Client: The target is a DUF1048 domain-containing protein from Paenibacillus: MSINDIIVGKKKWRAHVSRVKALPQDYQIVYKEIQKYLFKVGTVELTDWTGLLSGIIDLFEEGAVLGKGVFEVTGSDVAAFCDDLIKDSNT

The starting design is an 89-residue minibinder: HISEKIAKKLYKLTVAFFEAEAEEFEDEEEEDAELDFLAKIFQQKLKGNRKMILEAAEIILKLMKENGVSKKIIKKTKKFIKKLKKLLN

Predicted complex (target, then binder):
Amino acid sequence: MSINDIIVGKKKWRAHVSRVKALPQDYQIVYKEIQKYLFKVGTVELTDWTGLLSGIIDLFEEGAVLGKGVFEVTGSDVAAFCDDLIKDSNT
Amino acid sequence: HISEKIAKKLYKLTVAFFEAEAEEFEDEEEEDAELDFLAKIFQQKLKGNRKMILEAAEIILKLMKENGVSKKIIKKTKKFIKKLKKLLN
Repeated sequence: MSINDIIVGKKKWRAHVSRVKALPQDYQIVYKEIQKYLFKVGTVELTDWTGLLSGIIDLFEEGAVLGKGVFEVTGSDVAAFCDDLIKDSNT
Repeated sequence: HISEKIAKKLYKLTVAFFEAEAEEFEDEEEEDAELDFLAKIFQQKLKGNRKMILEAAEIILKLMKENGVSKKIIKKTKKFIKKLKKLLN
């Protein structure tokens, strides 16, 4: 991994943080729990892990625009939501 | 046990990671997010082996102290080790 790859990756990751900070508080809380969960049970591949989180941010932004609560997007079982996303990414 | 070759590569990567600041002034959430990114890099490099990830981070901190790495980077590495323990617990 080059120094340029590190700088580009840091900027991309900061962009994810900025998008999450703009969400309603309930979405931010759930996102942090999803991030911890996916780190433990998700793929070890950096691009796949980053892709899952980016897709979740997309879903959360859409739900927030529609005035949905975070559990209307994820369902009440957030771990099951994550497991389904992992399963779908493997197909 | 992690190999010396891999530990040395991760040491150099970690020093480069903390020296390669895109912006000097970050809030704590951005700093924490960069540590998440570094943690994922370690997880990928060590194929998800939790023991090797934690061992590598401790060896890297020891190498930093031995090679006279700046106190600022050592402090960031200590924060990174605490983060890894939480993420892998």

Where does it sit?

Consultant: It lies across a mostly helical surface. The target offers basic K10, R14 and K21, aromatic W13 and F39, and a stretch from T43 to W49. The binder's second helix supplies most contacts, helped by its first helix, the loop between them and its C-terminal end. Every structure and binding effect here is computed, a prediction of the interface with no measurement behind it. Each variant is compared with the parent, the best design so far.

Client: The first variant combines A22Q and F37Q. Binder A22 has no steady contact, while F37 rests against target G9, K10, W13 and L46. What happens?

Consultant: Predicted binding is about the same, so the parent stays. Q22 remains free. Q37 loses target L46 but keeps the other neighbours and hydrogen-bonds to the K10 backbone, which may offset the missing ring.

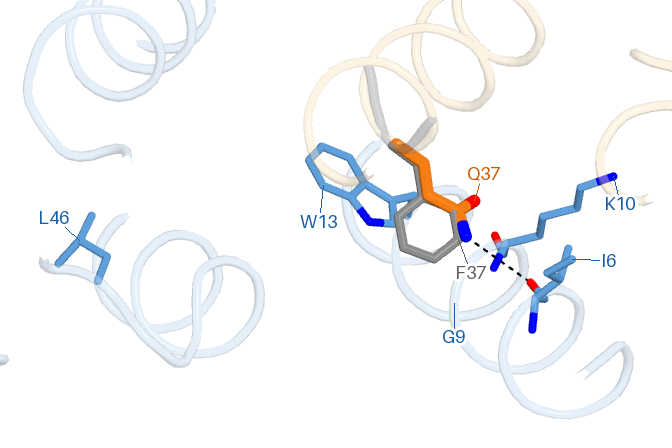
F37Q beside target I6, G9, K10, W13 and L46, with the old side chain gray, the new one orange and target residues blue. These views use one predicted model apiece and draw its polar contacts as dashes; the text counts only contacts that most of the models share.

Client: What about E29V with L87F? Binder E29 forms a salt bridge with target K21, and L87 touches target F39.

Consultant: The prediction hardly moves, and neither is kept. V29 lies against target V17 and K21, while F87 reaches target K36 as well as F39. Added nonpolar contact may compensate for the lost charge pair.

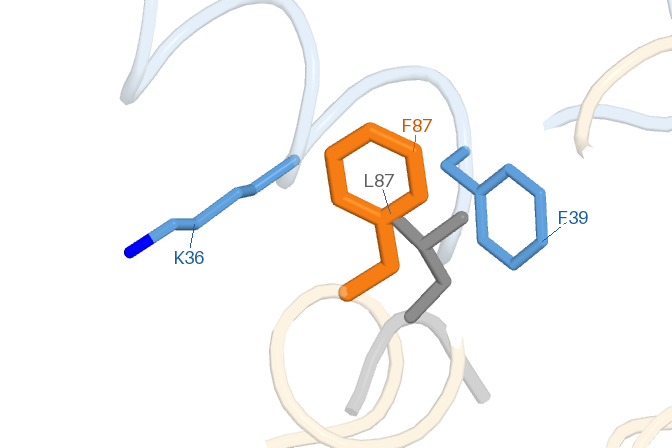
L87F with target K36 and F39.

Client: And I41P? Binder I41, in the second helix, touches target M1.

Consultant: This variant is predicted to bind far worse, and no reliable placement emerges. Proline lacks the backbone NH that a helix needs, so it probably distorts the main binding helix.

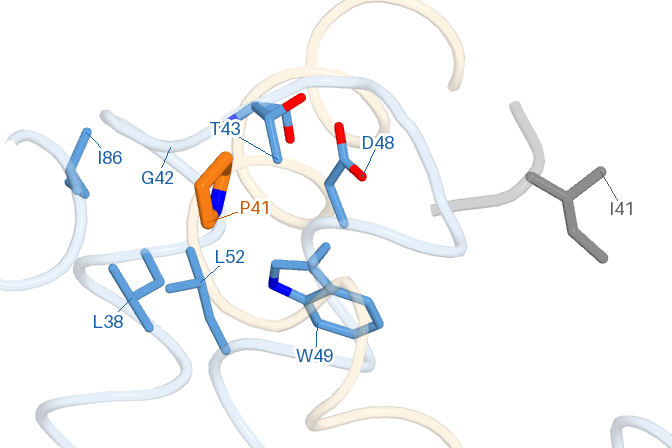
I41P overlaid on the parent's pose, with target L38, G42, T43, D48, W49, L52 and I86.

Client: Suppose we pair E21K with E34Q. Both binder glutamates form salt bridges with target K10 and R14.

Consultant: Predicted binding drops sharply, leaving the binder's position uncertain. Removing both acids and adding a lysine probably spoils the charge match with this basic patch, though the two effects cannot be separated.

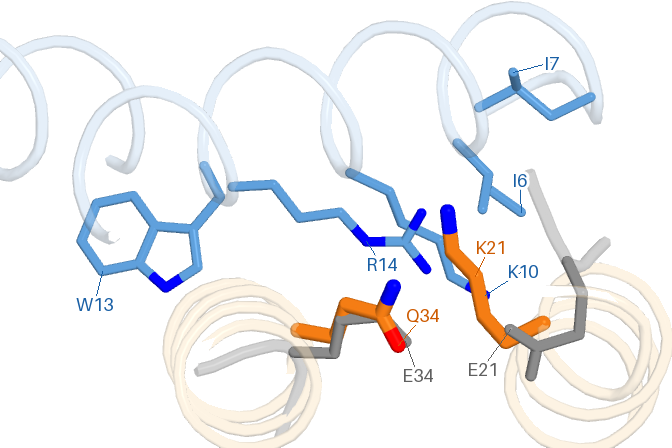
E21K and E34Q overlaid on the parent's pose, with target I6, I7, K10, W13 and R14.

Client: How does Q43Y fare? Binder Q43 touches target F39 and V44 and hydrogen-bonds to the F39 backbone.

Consultant: It is predicted to bind about as well, and the parent stands. Y43 still touches target F39 and bonds to the backbone of target K40 instead. One long hydrogen-bonding side chain seems able to replace another.

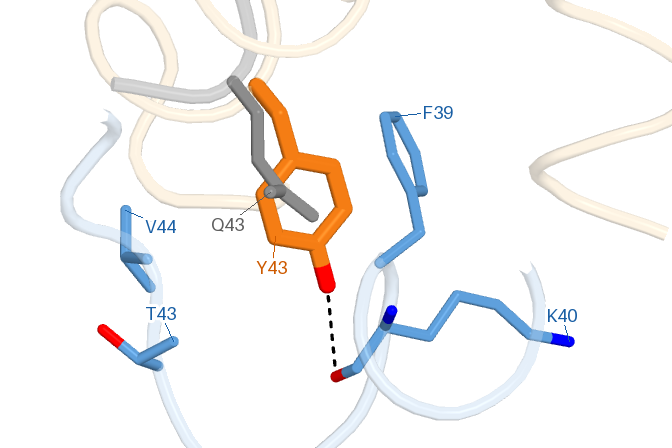
Q43Y with target F39, K40, T43 and V44.

Client: Take E29Q with L87S, replacing the binder residues that pair with target K21 and touch target F39.

Consultant: Together they are predicted to bind far worse. Q29 shifts to target K32, and S87 has no steady contact. Valine and phenylalanine were tolerated at these positions, so the trouble may be losing both a salt bridge and nonpolar contact with little in return.

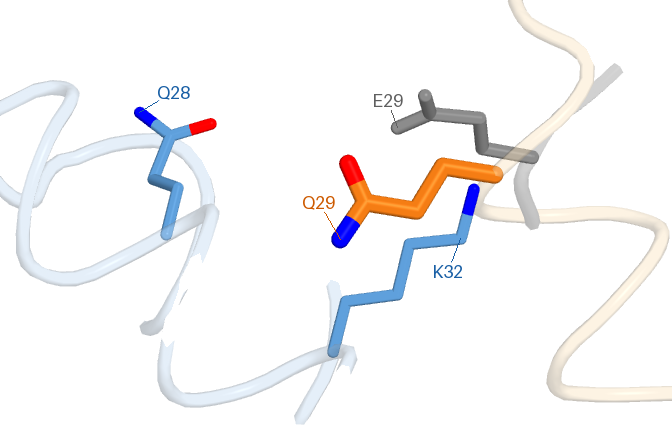
E29Q near target Q28 and K32, with the parent overlaid on the variant's pose.

Client: What of E26D with E34Y? Binder E26 has no steady contact, and E34 bridges to target K10 and R14.

Consultant: The pair is predicted to bind much worse. D26 stays free, while Y34 touches target K10 without any salt bridge, and binder F17 and F37 lose their packing on that lysine. The missing acid at 34 is the likelier cause, although it is not isolated.

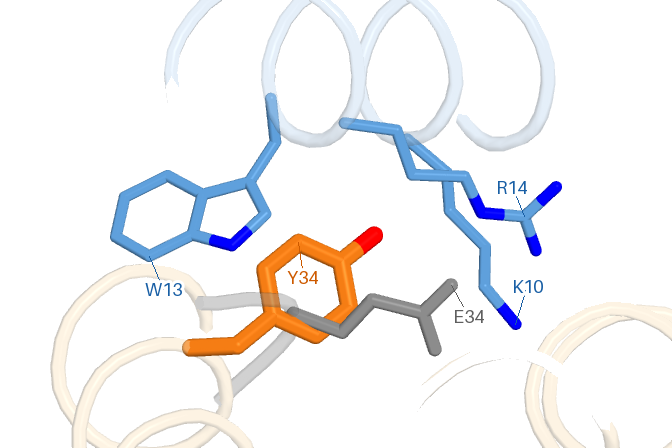
E34Y with target K10, W13 and R14.

Client: Next is D36N with A39L. Binder D36 touches target W13 and hydrogen-bonds to Q35, while A39 sits against target F39.

Consultant: Binding is predicted to be essentially unchanged, so neither carries forward. N36 loses the hydrogen bond but touches target W13 and F39, and L39 stays against F39. Several binder contacts with target L46 disappear, so gains and losses may cancel.

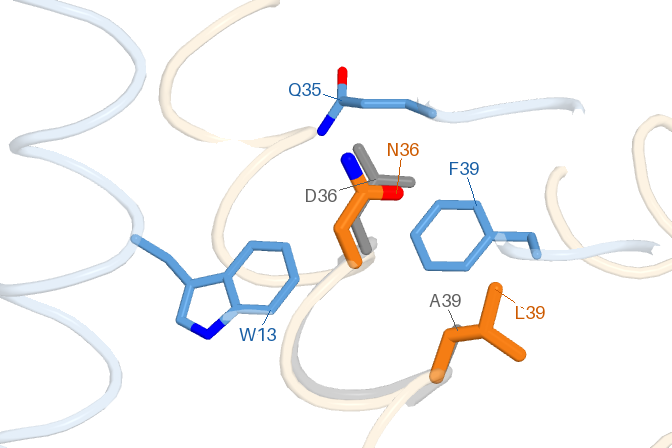
D36N and A39L with target W13, Q35 and F39.

Client: What does E34W do alone, again replacing the binder's partner for target K10 and R14?

Consultant: It is predicted to bind worse. The binder adopts a different pose, with W34 against target G9, K10, W13 and L46, the surface that binder F37 covers in the parent. That packing apparently cannot replace an acid facing the basic patch.

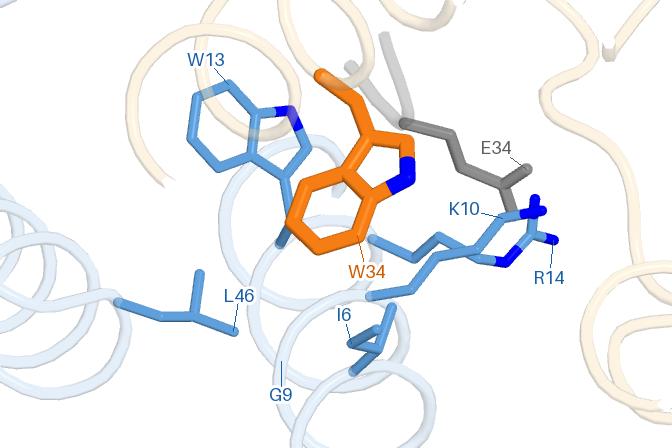
E34W with target I6, G9, K10, W13, R14 and L46.

Client: And A39E, where the binder's alanine meets target F39?

Consultant: Predicted binding weakens. E39 finds no steady partner, and binder Q43 loses its bond to the target F39 backbone. A carboxylate is probably a poor neighbour for that nonpolar ring.

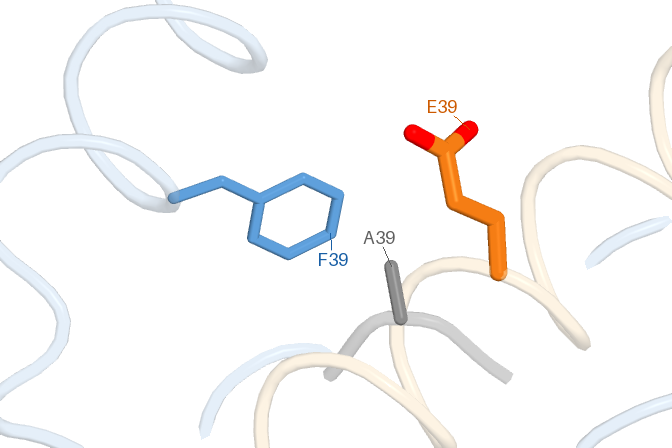
A39E with target F39.

Client: Consider F17E with Q44K. Binder F17 touches target I6 and K10, with a backbone hydrogen bond to K10. Q44 touches target E45 and bonds to the L46 backbone.

Consultant: This variant is predicted to bind far worse, with no dependable pose. Glutamate would strip nonpolar cover from target I6, and lysine may not reproduce the glutamine's bond. Either or both could be responsible.

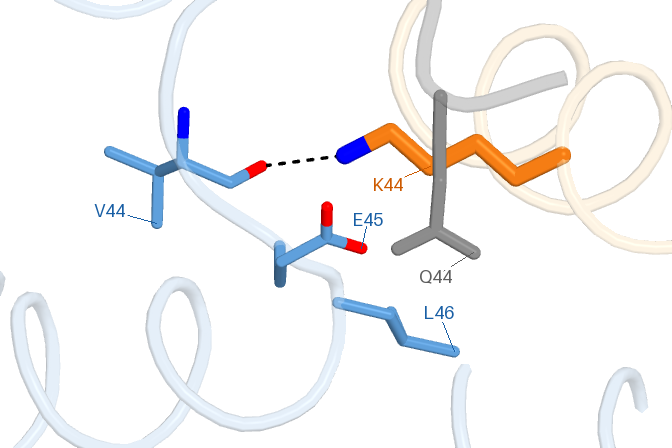
Q44K with target V44, E45 and L46.

Client: What if binder A39, against target F39, takes the mutation A39W?

Consultant: The prediction is much worse, and the complex has no trustworthy arrangement. Leucine was accommodated alongside D36N, so there seems to be some room, but probably too little for tryptophan.

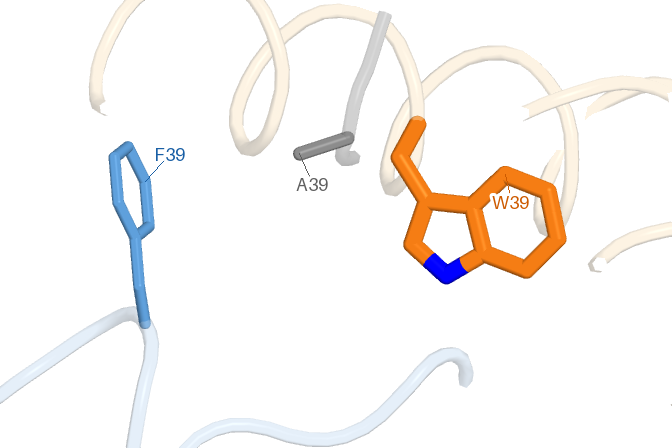
A39W with target F39.

Client: How about F37W, at the binder ring lying on target G9, K10, W13 and L46?

Consultant: It is predicted to bind worse. W37 keeps target G9 and W13 and reaches T50, but loses K10 and L46. Since glutamine was tolerated with A22Q, fit seems to matter more than aromatic character, and the larger ring probably sits awkwardly.

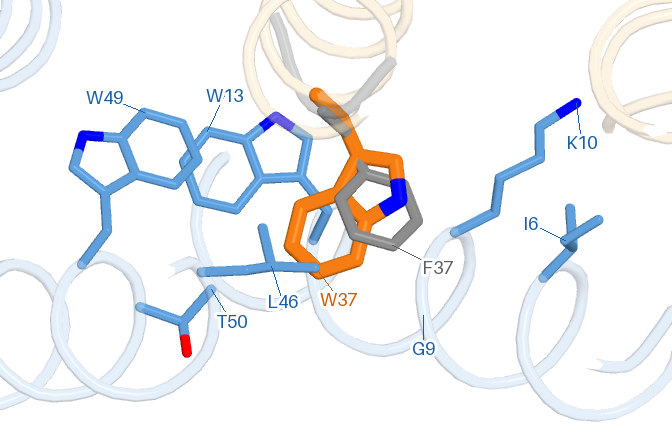
F37W with target I6, G9, K10, W13, L46, W49 and T50.

Client: And F37P, replacing that same binder ring?

Consultant: Predicted binding falls steeply, and the binder cannot be placed with confidence. Proline likely disrupts the helix while also leaving the surface around target G9 and W13 uncovered.

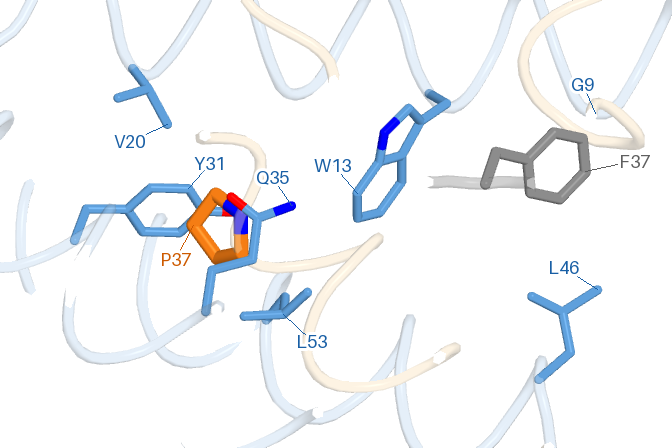
F37P overlaid on the parent's pose, with target G9, W13, V20, Y31, Q35, L46 and L53.

Client: What happens with E30Q? Binder E30 only grazes target V17.

Consultant: This variant is predicted to bind better and becomes the parent. Q30 lies against target R14 and V17 and hydrogen-bonds to S18, while binder E34 adds packing on R14. A neutral amide may settle here more easily than another acid in an already acidic stretch of the binder.

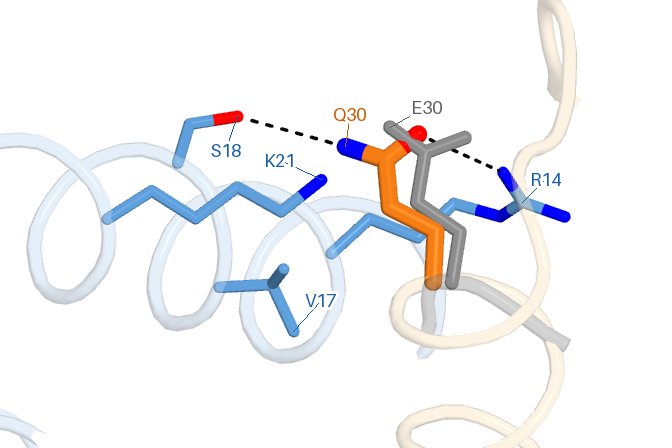
E30Q with target R14, V17, S18 and K21.

Client: Then E29D? Binder E29 both touches target K21 and forms a salt bridge with it.

Consultant: Predicted binding improves, so E29D joins E30Q in the parent. D29 keeps the same contacts. Elsewhere, binder E21 reaches target I7, and the backbone of binder N89 regains a bond to target K40. The contacts at 29 itself do not explain the gain.

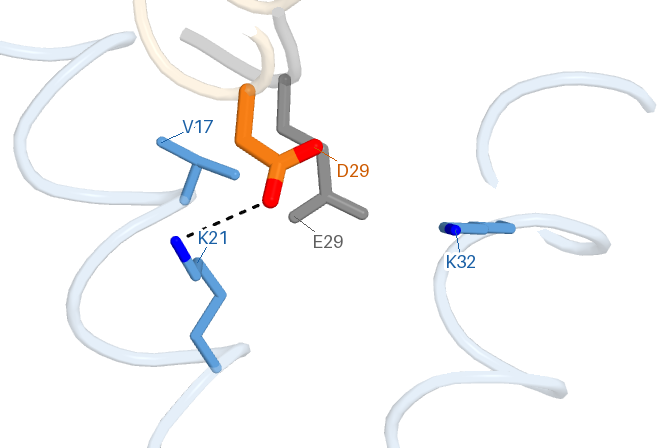
E29D with target V17, K21 and K32.

Client: What about Q44T? In this parent, binder Q44 bonds to the target L46 backbone and touches W49.

Consultant: It is predicted to bind worse and is set aside. T44 only brushes target V44, E45 and L46. Threonine can form hydrogen bonds, but is probably too short to make this one.

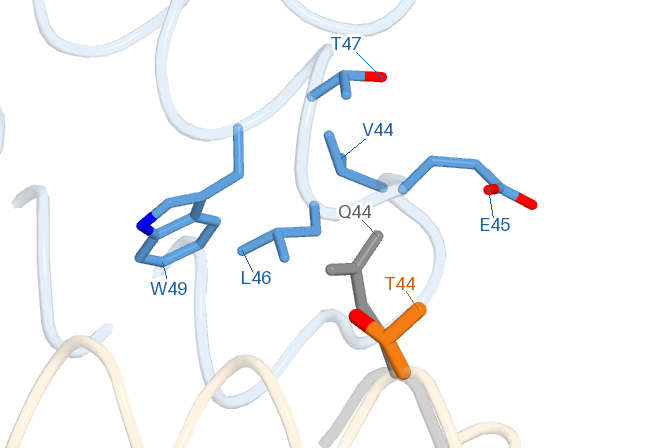
Q44T with target V44, E45, L46, T47 and W49.

Client: How does A33S with E34D fare? Binder A33 touches target V17, while E34 lies against target K10 and R14 and bridges to both.

Consultant: The pair is predicted to bind better, and both enter the parent. S33 keeps target V17 and makes a backbone hydrogen bond to W13. D34 retains only the R14 salt bridge, while binder L13, A20 and E21 gain contact with target I6, I7 and K11 respectively. Keeping the charge on a shorter side chain may let the binder settle closer, but neither mutation can be credited alone.

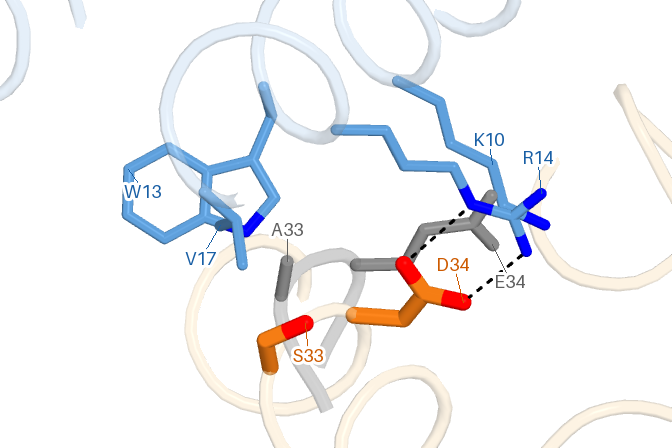
E34D and A33S with target K10, W13, R14 and V17.

Client: And Q43A? Binder Q43 still touches target F39 and V44 and bonds to the F39 backbone.

Consultant: That is predicted to bind far worse, so the parent is retained. A43 touches target F39 and T43 but cannot make the side-chain hydrogen bond, and binder D36 loses its bond to target Q35. Tyrosine was tolerated earlier and also bonded to the target backbone, which suggests that reach and a polar tip matter.

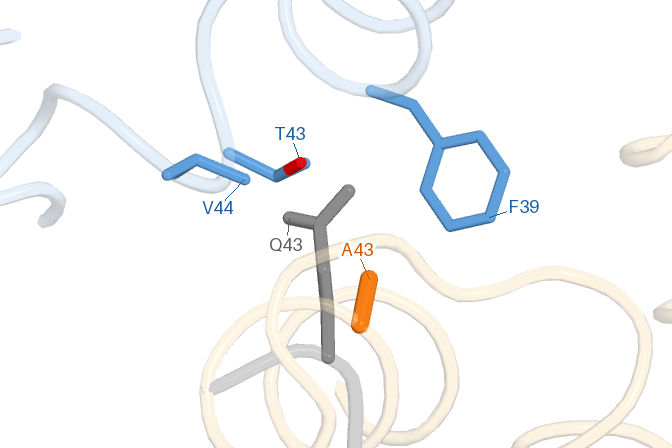
Q43A with target F39, T43 and V44.

Client: Which design is best overall?

Consultant: The one carrying E29D, E30Q, A33S and E34D, which has a confidently modelled interface and is predicted to bind far better than the start: HISEKIAKKLYKLTVAFFEAEAEEFEDEDQEDSDLDFLAKIFQQKLKGNRKMILEAAEIILKLMKENGVSKKIIKKTKKFIKKLKKLLN

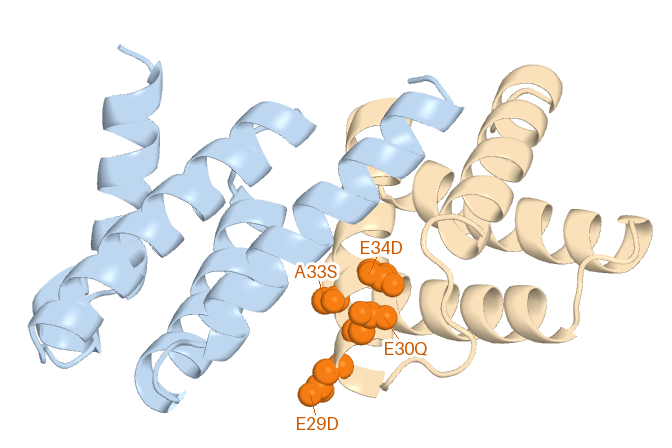
The whole final complex, with the target pale blue, the binder pale orange and side chains that differ from the start as orange spheres.

Client: So what does this target want from a binder?

Consultant: The predictions favor an acid at binder position 34, facing target R14, with aspartate and a neighbouring S33 in the best design. Nearby, they prefer neutral glutamine at 30 and aspartate at 29, though D29 has no steady contact in the final model.

Through the middle, they favor a moderately sized residue at 37, such as phenylalanine, over target G9, K10 and W13. Binder F17 covers target I6 and K10, and binder K40 lies along target F39, V44, L46 and W49, though neither was changed alone. Target F39 suits nonpolar neighbours: alanine or perhaps leucine at binder 39, and leucines at 87 and 88. Binder positions 43 and 44 call for side chains long enough to hydrogen-bond to the target backbone, as glutamine does.

The predictions argue against proline in the second helix, tryptophan at 37 or 39, an acid at 39, short side chains at 43 or 44, and giving up the negative charge that faces target K10 and R14.